The target is a bacterial HicB family protein.

Target sequence: MITMRYGKYIASVEFDQQAGILYGEVTNLNDVVTFQGRSVSELEQALKESIESYLNACARFGKEPERPYTGVFQVRIRPEVHRWAVMAAQSEGKSLNKWVSEKLEEALKGEHRIANDQPVR

Starting minibinder sequence: QDEFSKEEILKAVDILKKFMKEEFKDEPEEEIEQYKSVLFKFQIQIFASKAPKISKSKILRIMFSIGKKNKKEEGIEKILEKLLEELEKQ

This is the structural model for those sequences.
């Protein structure tokens, strides 16, 4: 499996043998952005152009374009909760970052598929 | 017809969006809102497309990708059926 990047966008590429083409899709958006090409050079250009077209379409329809999900974000929590999270992570021999990451994954585990607007990947 | 112009597809989407309640009258209101959301995402992708014509198979591929990425797979076939019906009137 081939992966490609353009800025913060990440795409995967697969071979479509029947069409004789390489087919790509951006993977870190909920919106669909696809592209295709016959070579790495064509795919790089097509990825760039497809993202630009996506941004233009969003502007045309008054839609805020999705920011790519990089896995990095900030949260605002009560200072006491922050302190408790640090203490809990230390007691488990983990960084705060790893501890929080695991708790988020635990919270999302076992969730039924939730209709529309669920921010799960 | 195995390929459709971008304009034909966007026209079909607009018509389906306009008559959404009538087309899915037996569906709960929550499901109708999900269908509207899916169609909007599809509309964005079609508008963004650089290809002058888009194959029926690519339309299906895009719609199922929207369904999968947004956990809305269950309604996709119903939306596709109505969209393709509208396209065939063109």
């Amino acid at each position: 499996m081939i992966t490609m990047r353009y800025g913060k966008y990440i795409a995967s590429v697969e071979f479509d043998q029947q069409a004789g083409i390489l087919y790509g899709e951006v993977t870190n958006l909920n919106d669909v952005v696809t592209f295709q090409g016959r070579s790495v050079s064509e795919l790089e250009q097509a990825l760039k152009e497809s993202i630009e077209s996506y941004l233009n379409a969003c502007a045309r329809f008054g839609k805020e374009p999705e920011r790519p999900y990089t896995g990095v974000f900030q949260v605002r929590i009560r200072p006491e909760v922050h302190r408790w999270a640090v203490m809990a992570a230390q007691s488990e021999g983990k960084s705060l970052n790893k501890w929080v990451s695991e708790k988020l994954e635990e919270a999302l585990k076992g969730e039924h598929r939730i209709a529309n607007d669920q921010p799960v990947r | 017809q195995d390929e459709f112009s971008k304009e034909e597809i966007l026209k079909a989407v607009d018509i389906l969006k306009k008559f959404m309640k009538e087309e899915f009258k037996d569906e709960p209101e929550e499901e109708i809102e999900q269908y509207k959301s899916v169609l909007f995402k599809f509309q964005i992708q079609i508008f963004a497309s650089k290809a002058p014509k888009i194959s029926k198979s690519k339309i299906l591929r895009i719609m199922f990708s929207i369904g999968k990425k947004n956990k809305k797979e269950e309604g996709i076939e119903k939306i596709l059926e109505k969209l393709l019906e509208e396209l065939e009137k063109q």

Every structure and binding outcome here comes from computational prediction, not from measurement.

## Variant 1: E33T and K72L

Binder residues Glu33, in helix 2, and Lys72, in helix 4, have no steady contact with the target. Replacing both leaves predicted affinity about the same, so the starting design remains the parent sequence. Neither new side chain engages the target. The binder's Lys71 gains a salt bridge to target Glu111 and a contact with target His112, with no evident benefit.

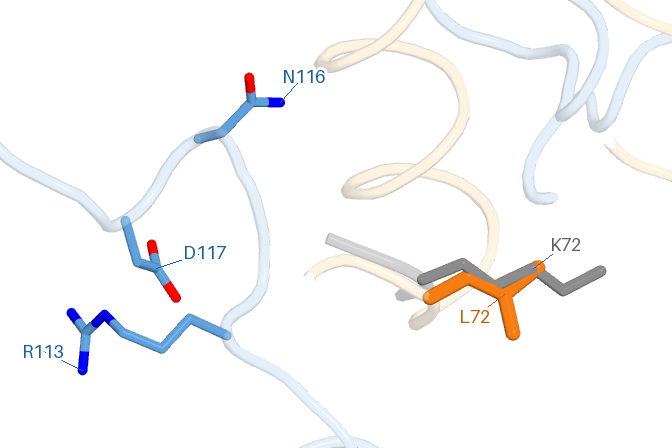
K72L near target Arg113, Asn116 and Asp117, with the old side chain in gray, the new one in orange and target residues in blue. Only one of the repeated predictions is pictured each time, with dashes for its possible hydrogen bonds; the discussion ignores those that don't recur across predictions.

## Variant 2: Q43Y

Gln43, in binder helix 2, rests against target Phe61. Tyrosine here is predicted to impair binding and is not kept. It still touches Phe61, and binder Gln45 gains a hydrogen bond to the backbone of target Val32, so the contacts do not explain the decline.

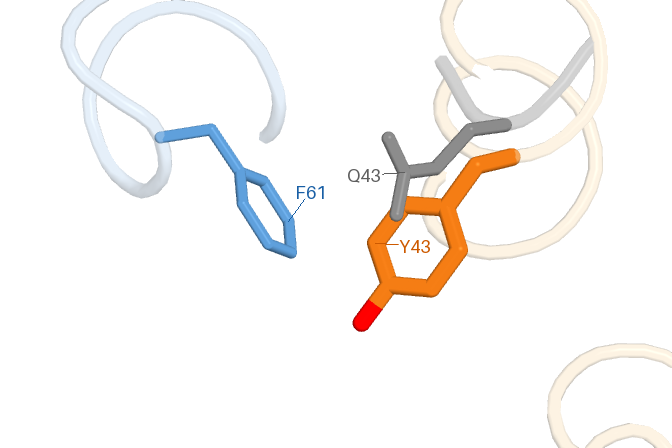
Q43Y beside target Phe61.

## Variant 3: K41R

Lys41, in binder helix 2, forms salt bridges with target Asp31 and Glu66. With arginine in its place, predicted affinity rises, and this variant becomes the parent sequence.

Arg41 keeps both bridges and adds contact with target Asn30, although it lies near the like charge of target Lys63. Binder Ile44 also gains contact with target Cys58. Arginine's broad guanidinium group probably spans the two carboxylates better than lysine's single amine.

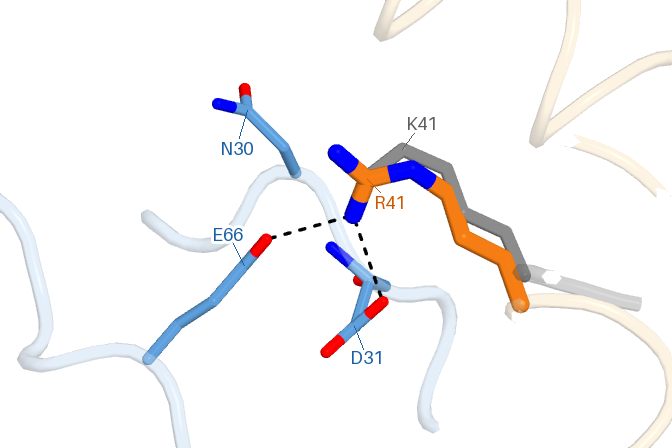
K41R with target Asn30, Asp31 and Glu66.

## Variant 4: Q45L and I66A

The binder's Gln45 (helix 2) and Ile66 (helix 3) both lie against target Val32, and Gln45 also hydrogen-bonds to target Thr34. The variant is expected to be a far weaker binder and is dropped. Its placement on the target is too uncertain to assign contacts. Leucine cannot make the hydrogen bond and alanine offers Val32 less hydrophobic surface, so either mutation could be responsible.

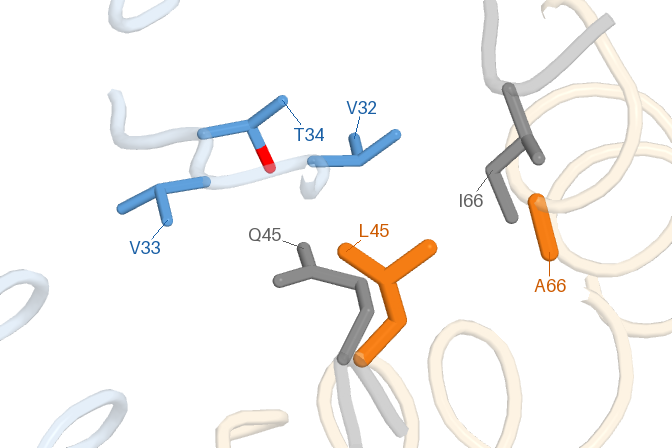
Q45L and I66A around target Val32, Val33 and Thr34.

## Variant 5: K69I and E73K

Lys69, in binder helix 3, forms a salt bridge with target Glu25, touches target Asn30 and hydrogen-bonds to the target backbone at Val26, Leu29 and Asp31. Glu73, in binder helix 4, has no regular target partner. Predicted affinity falls sharply, and the parent sequence stands.

No reliable model of the complex emerges. Loss of Lys69 is the likelier cause, though it is not tested alone: an ammonium group suits a site of backbone carbonyls and a carboxylate, which isoleucine cannot satisfy.

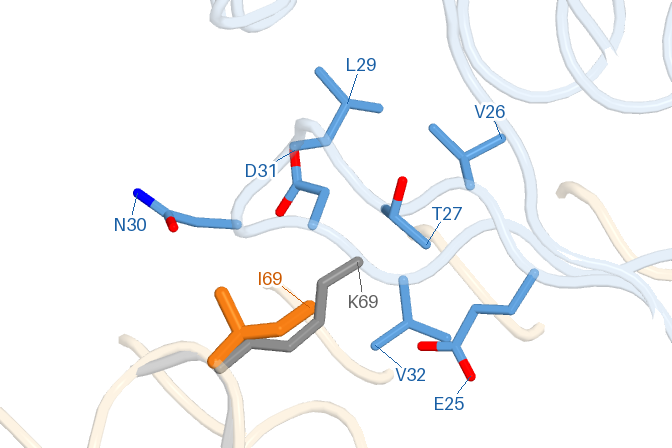
K69I laid onto the parent's pose, with target Glu25, Val26, Leu29, Asn30 and Asp31.

## Variant 6: R41S and R61Y

Binder Arg41 pairs with target Asp31 and Glu66, while Arg61, in binder helix 3, pairs with target Asp16 and leans on target Tyr23. Together the mutations are expected to hurt badly, and neither is retained. The binder can no longer be positioned with confidence. Removing positive charge from two acidic patches is a plausible reason, but each mutation's share is unknown.

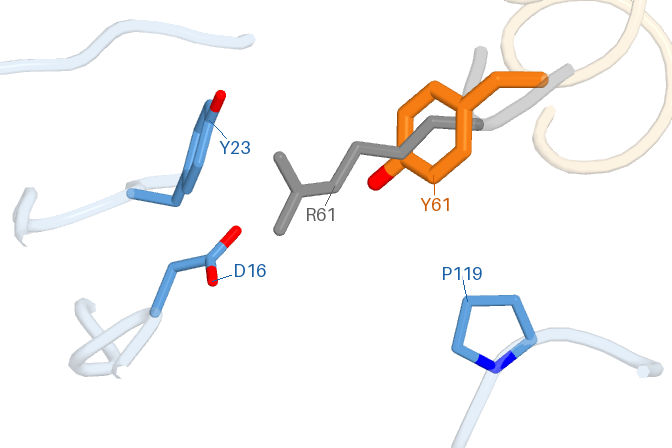
R61Y near target Asp16, Tyr23 and Pro119.

## Variant 7: Q43R and Q45G

In binder helix 2, Gln43 touches target Phe61, and Gln45 contacts target Val32 and Thr34. This pair is predicted to improve binding, and both mutations join K41R in the parent sequence.

Arg43 stays against Phe61, whereas Gly45 loses the Thr34 hydrogen bond and only grazes Val32. Nearby packing shifts: binder Ala48 moves from target Ser53 to Tyr54, binder Ile62 reaches Val32, and binder Phe47 leaves target Ala57. Removing the side chain at position 45 may let the helices settle differently, although the gain cannot be assigned to either mutation alone.

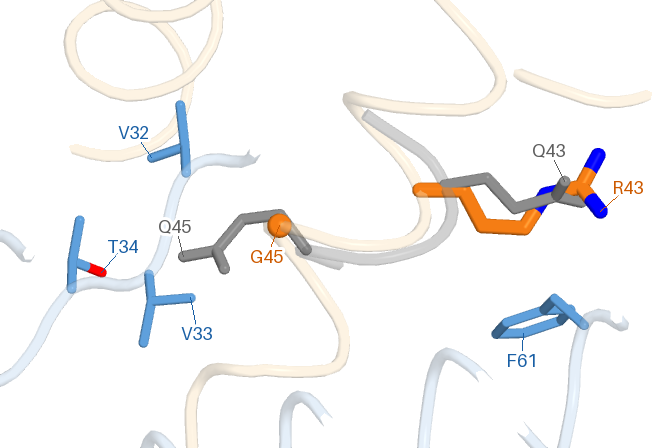
Q45G and Q43R with target Val32, Val33, Thr34 and Phe61.

## Variant 8: I62R

Ile62, in binder helix 3, now sits against target Val32. Arginine is expected to reduce affinity greatly and is rejected. There is no trustworthy bound structure to inspect, but a long, charged side chain is probably a poor partner for this hydrophobic spot.

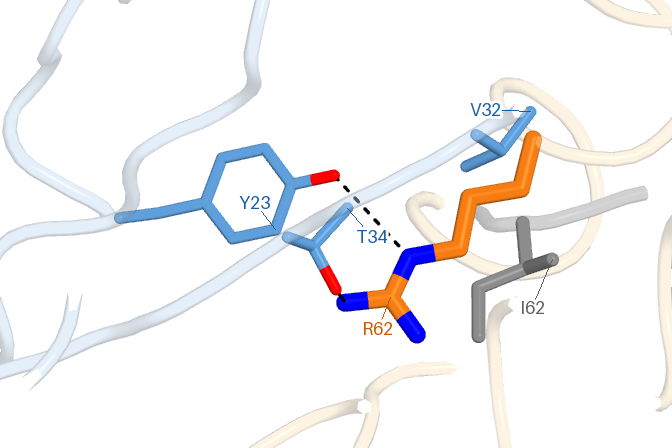
I62R among target Tyr23, Val32 and Thr34.

## Variant 9: E3S and E74K

Neither Glu3, in the binder's first strand, nor Glu74, in its helix 4, consistently touches the target. Predicted binding is essentially unchanged, and the parent sequence is kept. Ser3 and Lys74 also lack steady contacts, which likely explains why the change in charge matters so little.

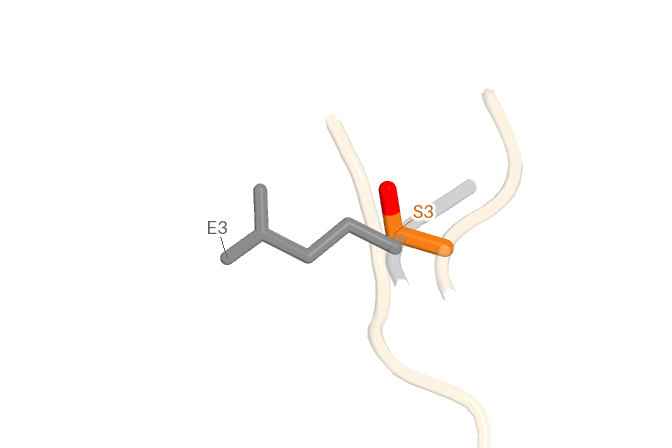
E3S, with no target residue close enough to draw.

## Variant 10: R41Y and G45Y

Binder Arg41 bridges target Asp31 and Glu66 and touches target Asn30, while binder Gly45 hardly reaches target Val32. The two tyrosines are predicted to impair binding severely and are discarded.

Tyr41 loses both salt bridges and rests on target Lys63. Tyr45 lies against Asp31 and Val32, hydrogen-bonding to the former and to the backbone of the latter. Among other shifts, binder Ile44 loses target Tyr54 and Ala57. The new contacts apparently cannot make up for the lost charge pairing and hydrophobic packing.

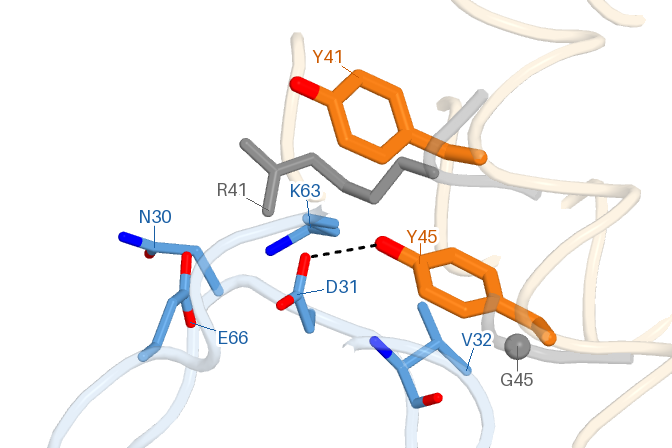
R41Y and G45Y with target Asn30, Asp31, Val32, Lys63 and Glu66.

## Variant 11: I62F

This mutation puts an aromatic ring where binder Ile62 meets target Val32. A weaker binder is expected, so isoleucine stays. Phe62 preserves the Val32 contact, but packing changes elsewhere: binder Ala48 returns from target Tyr54 to Ser53, binder Phe47 regains target Ala57, and binder Lys50 loses target Glu49. The larger ring may nudge the binder out of its earlier fit.

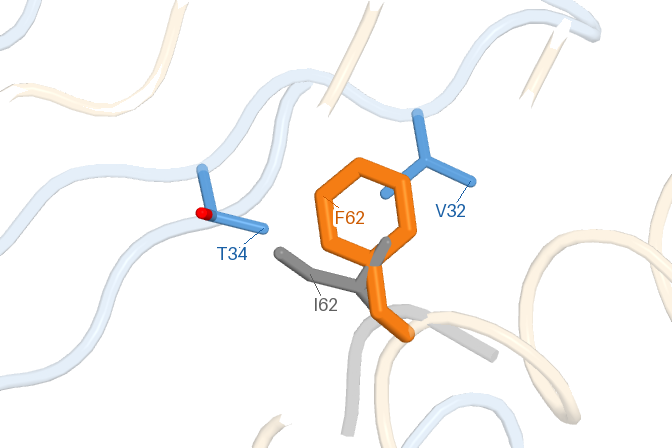
I62F beside target Val32 and Thr34.

## Variant 12: R41Y and I44P

In binder helix 2, Arg41 holds salt bridges to target Asp31 and Glu66, and Ile44 nestles among target Tyr54, Ala57, Cys58, Phe61 and Lys63. Predicted affinity falls steeply, and the variant is set aside. Its bound arrangement is uncertain. Tyrosine removes the positive charge, while proline offers less packing surface and tends to break helices, so both may contribute.

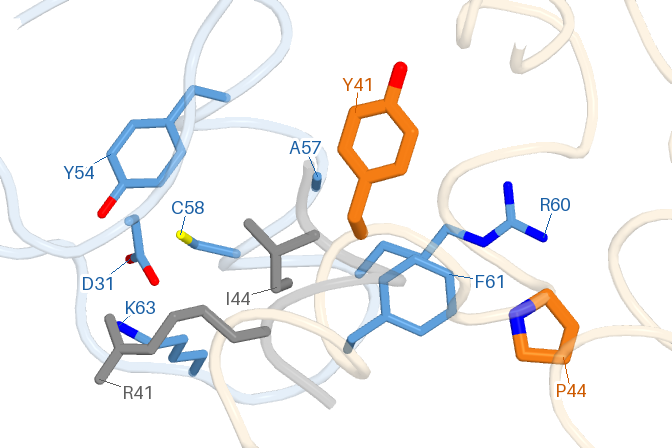
R41Y and I44P laid onto the parent's pose, with target Asp31, Tyr54, Ala57, Cys58, Phe61 and Lys63.

## Variant 13: I62D

Here aspartate replaces binder Ile62, the neighbor of target Val32. The mutation is expected to hurt binding greatly and is not carried forward. No dependable complex is predicted. Since arginine fares similarly, the likely problem is placing a charge of either sign against a nonpolar side chain.

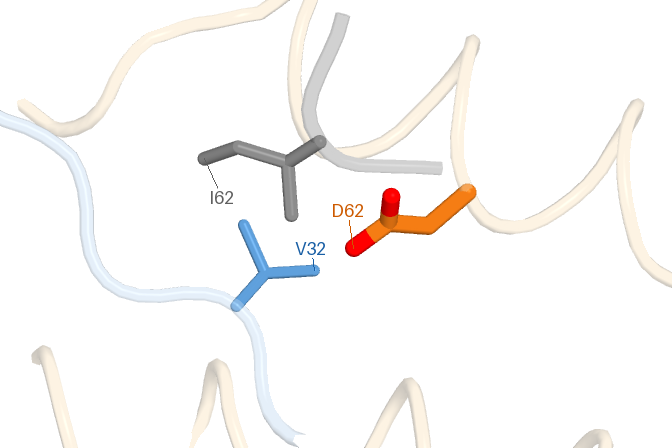
I62D laid onto the parent's pose, next to target Val32.

## Variant 14: A48S and P52K

Ala48, in binder helix 2, touches target Tyr54, while Pro52, in a binder loop, has no lasting target contact. The variant is expected to bind about as well as the parent sequence, which is retained. Ser48 keeps Tyr54 and adds target Val33, and Lys52 finds no steady partner. Serine is probably small enough to fit where alanine does.

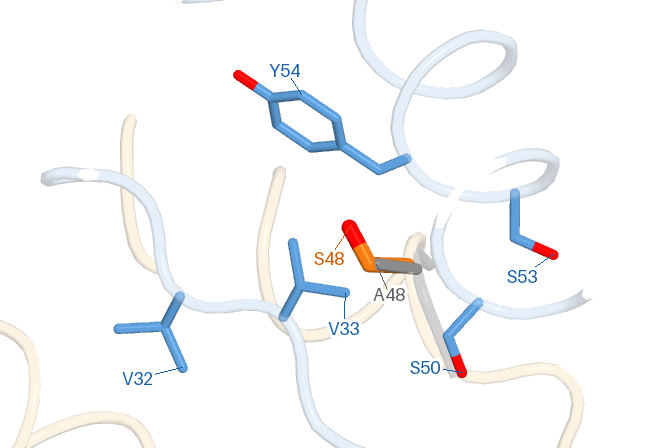
A48S among target Val32, Val33, Ser50, Ser53 and Tyr54.

## Variant 15: E74K

Glu74, in binder helix 4 and without a stable target contact, now changes on its own. Predicted affinity holds roughly level, and the mutation is not adopted. Lys74 does not engage the target either, in agreement with variant 9.

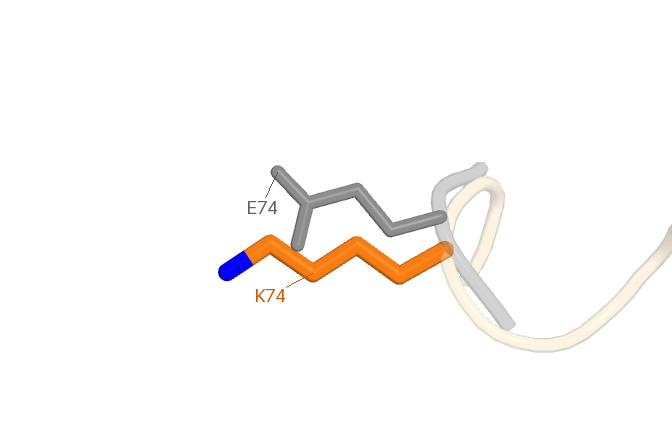
E74K, with no target residue near enough to show.

## Variant 16: K50T

Lys50, in a binder loop, lies against target Glu49. Threonine is expected neither to help nor to hurt appreciably, so the parent sequence stays. Thr50 maintains the contact. The lysine forms no salt bridge with Glu49 in the model, which may be why its charge is dispensable.

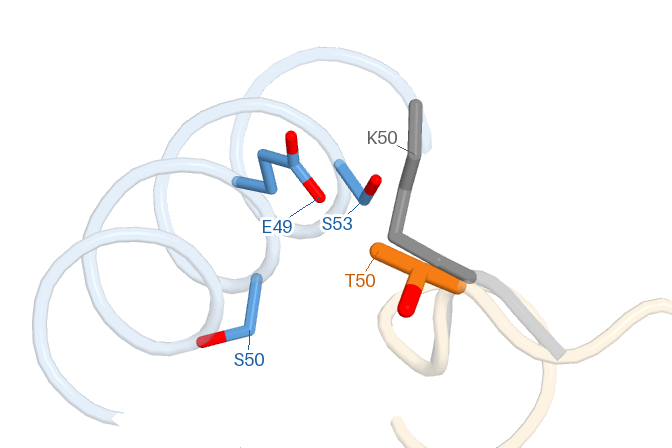
K50T near target Glu49, Ser50 and Ser53.

## The best design and what the target favors

The best design is variant 7, which carries K41R, Q43R and Q45G and is predicted to bind far better than the starting design.

Final sequence: QDEFSKEEILKAVDILKKFMKEEFKDEPEEEIEQYKSVLFRFRIGIFASKAPKISKSKILRIMFSIGKKNKKEEGIEKILEKLLEELEKQ

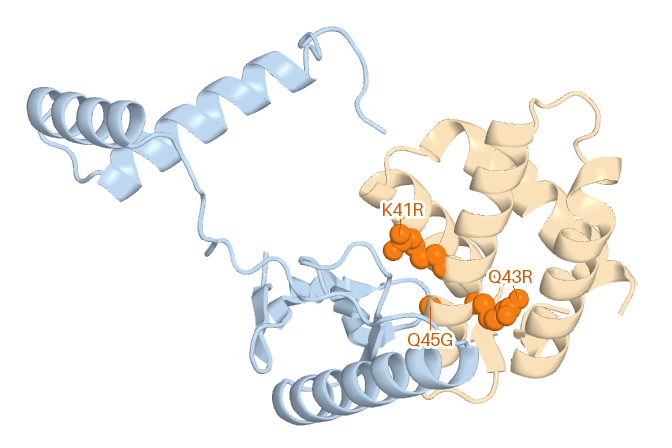
The whole final complex, with the target in pale blue, the binder in pale orange and the side chains that differ from the start as orange spheres.

The predictions favor an interface built on binder helices 2 and 3. Helix 2 presents hydrophobic Phe40, Ile44 and Phe47 around target Phe61, with Ile44 also reaching target Tyr54, Ala57 and Cys58. Binder position 48 accepts a small residue, alanine or serine. Arginine at 43 and glycine at 45 are favored as a pair. On helix 3, Ile62 and Ile66 cover target Val32, and isoleucine is preferred at 62 over both aromatic and charged replacements.

Around this packing, the models favor positive side chains facing the target's acids: binder Arg41 (preferred over lysine) at target Asp31 and Glu66, binder Arg61 at target Glu14 and Asp16, and binder Lys69 at target Glu25 and the nearby backbone. The binder's Lys58, Ser65 and Asn70 add hydrogen bonds.

The predictions argue against charge or extra bulk at binder position 62 and against tyrosine at 43. On the evidence of paired mutations only, they also discourage removing the positive charge at 41, 61 or 69, putting leucine or tyrosine at 45, shrinking Ile66 or placing proline at 44. The mutations tried at binder positions 3, 33, 50, 52, 72 and 74 make little difference to predicted binding.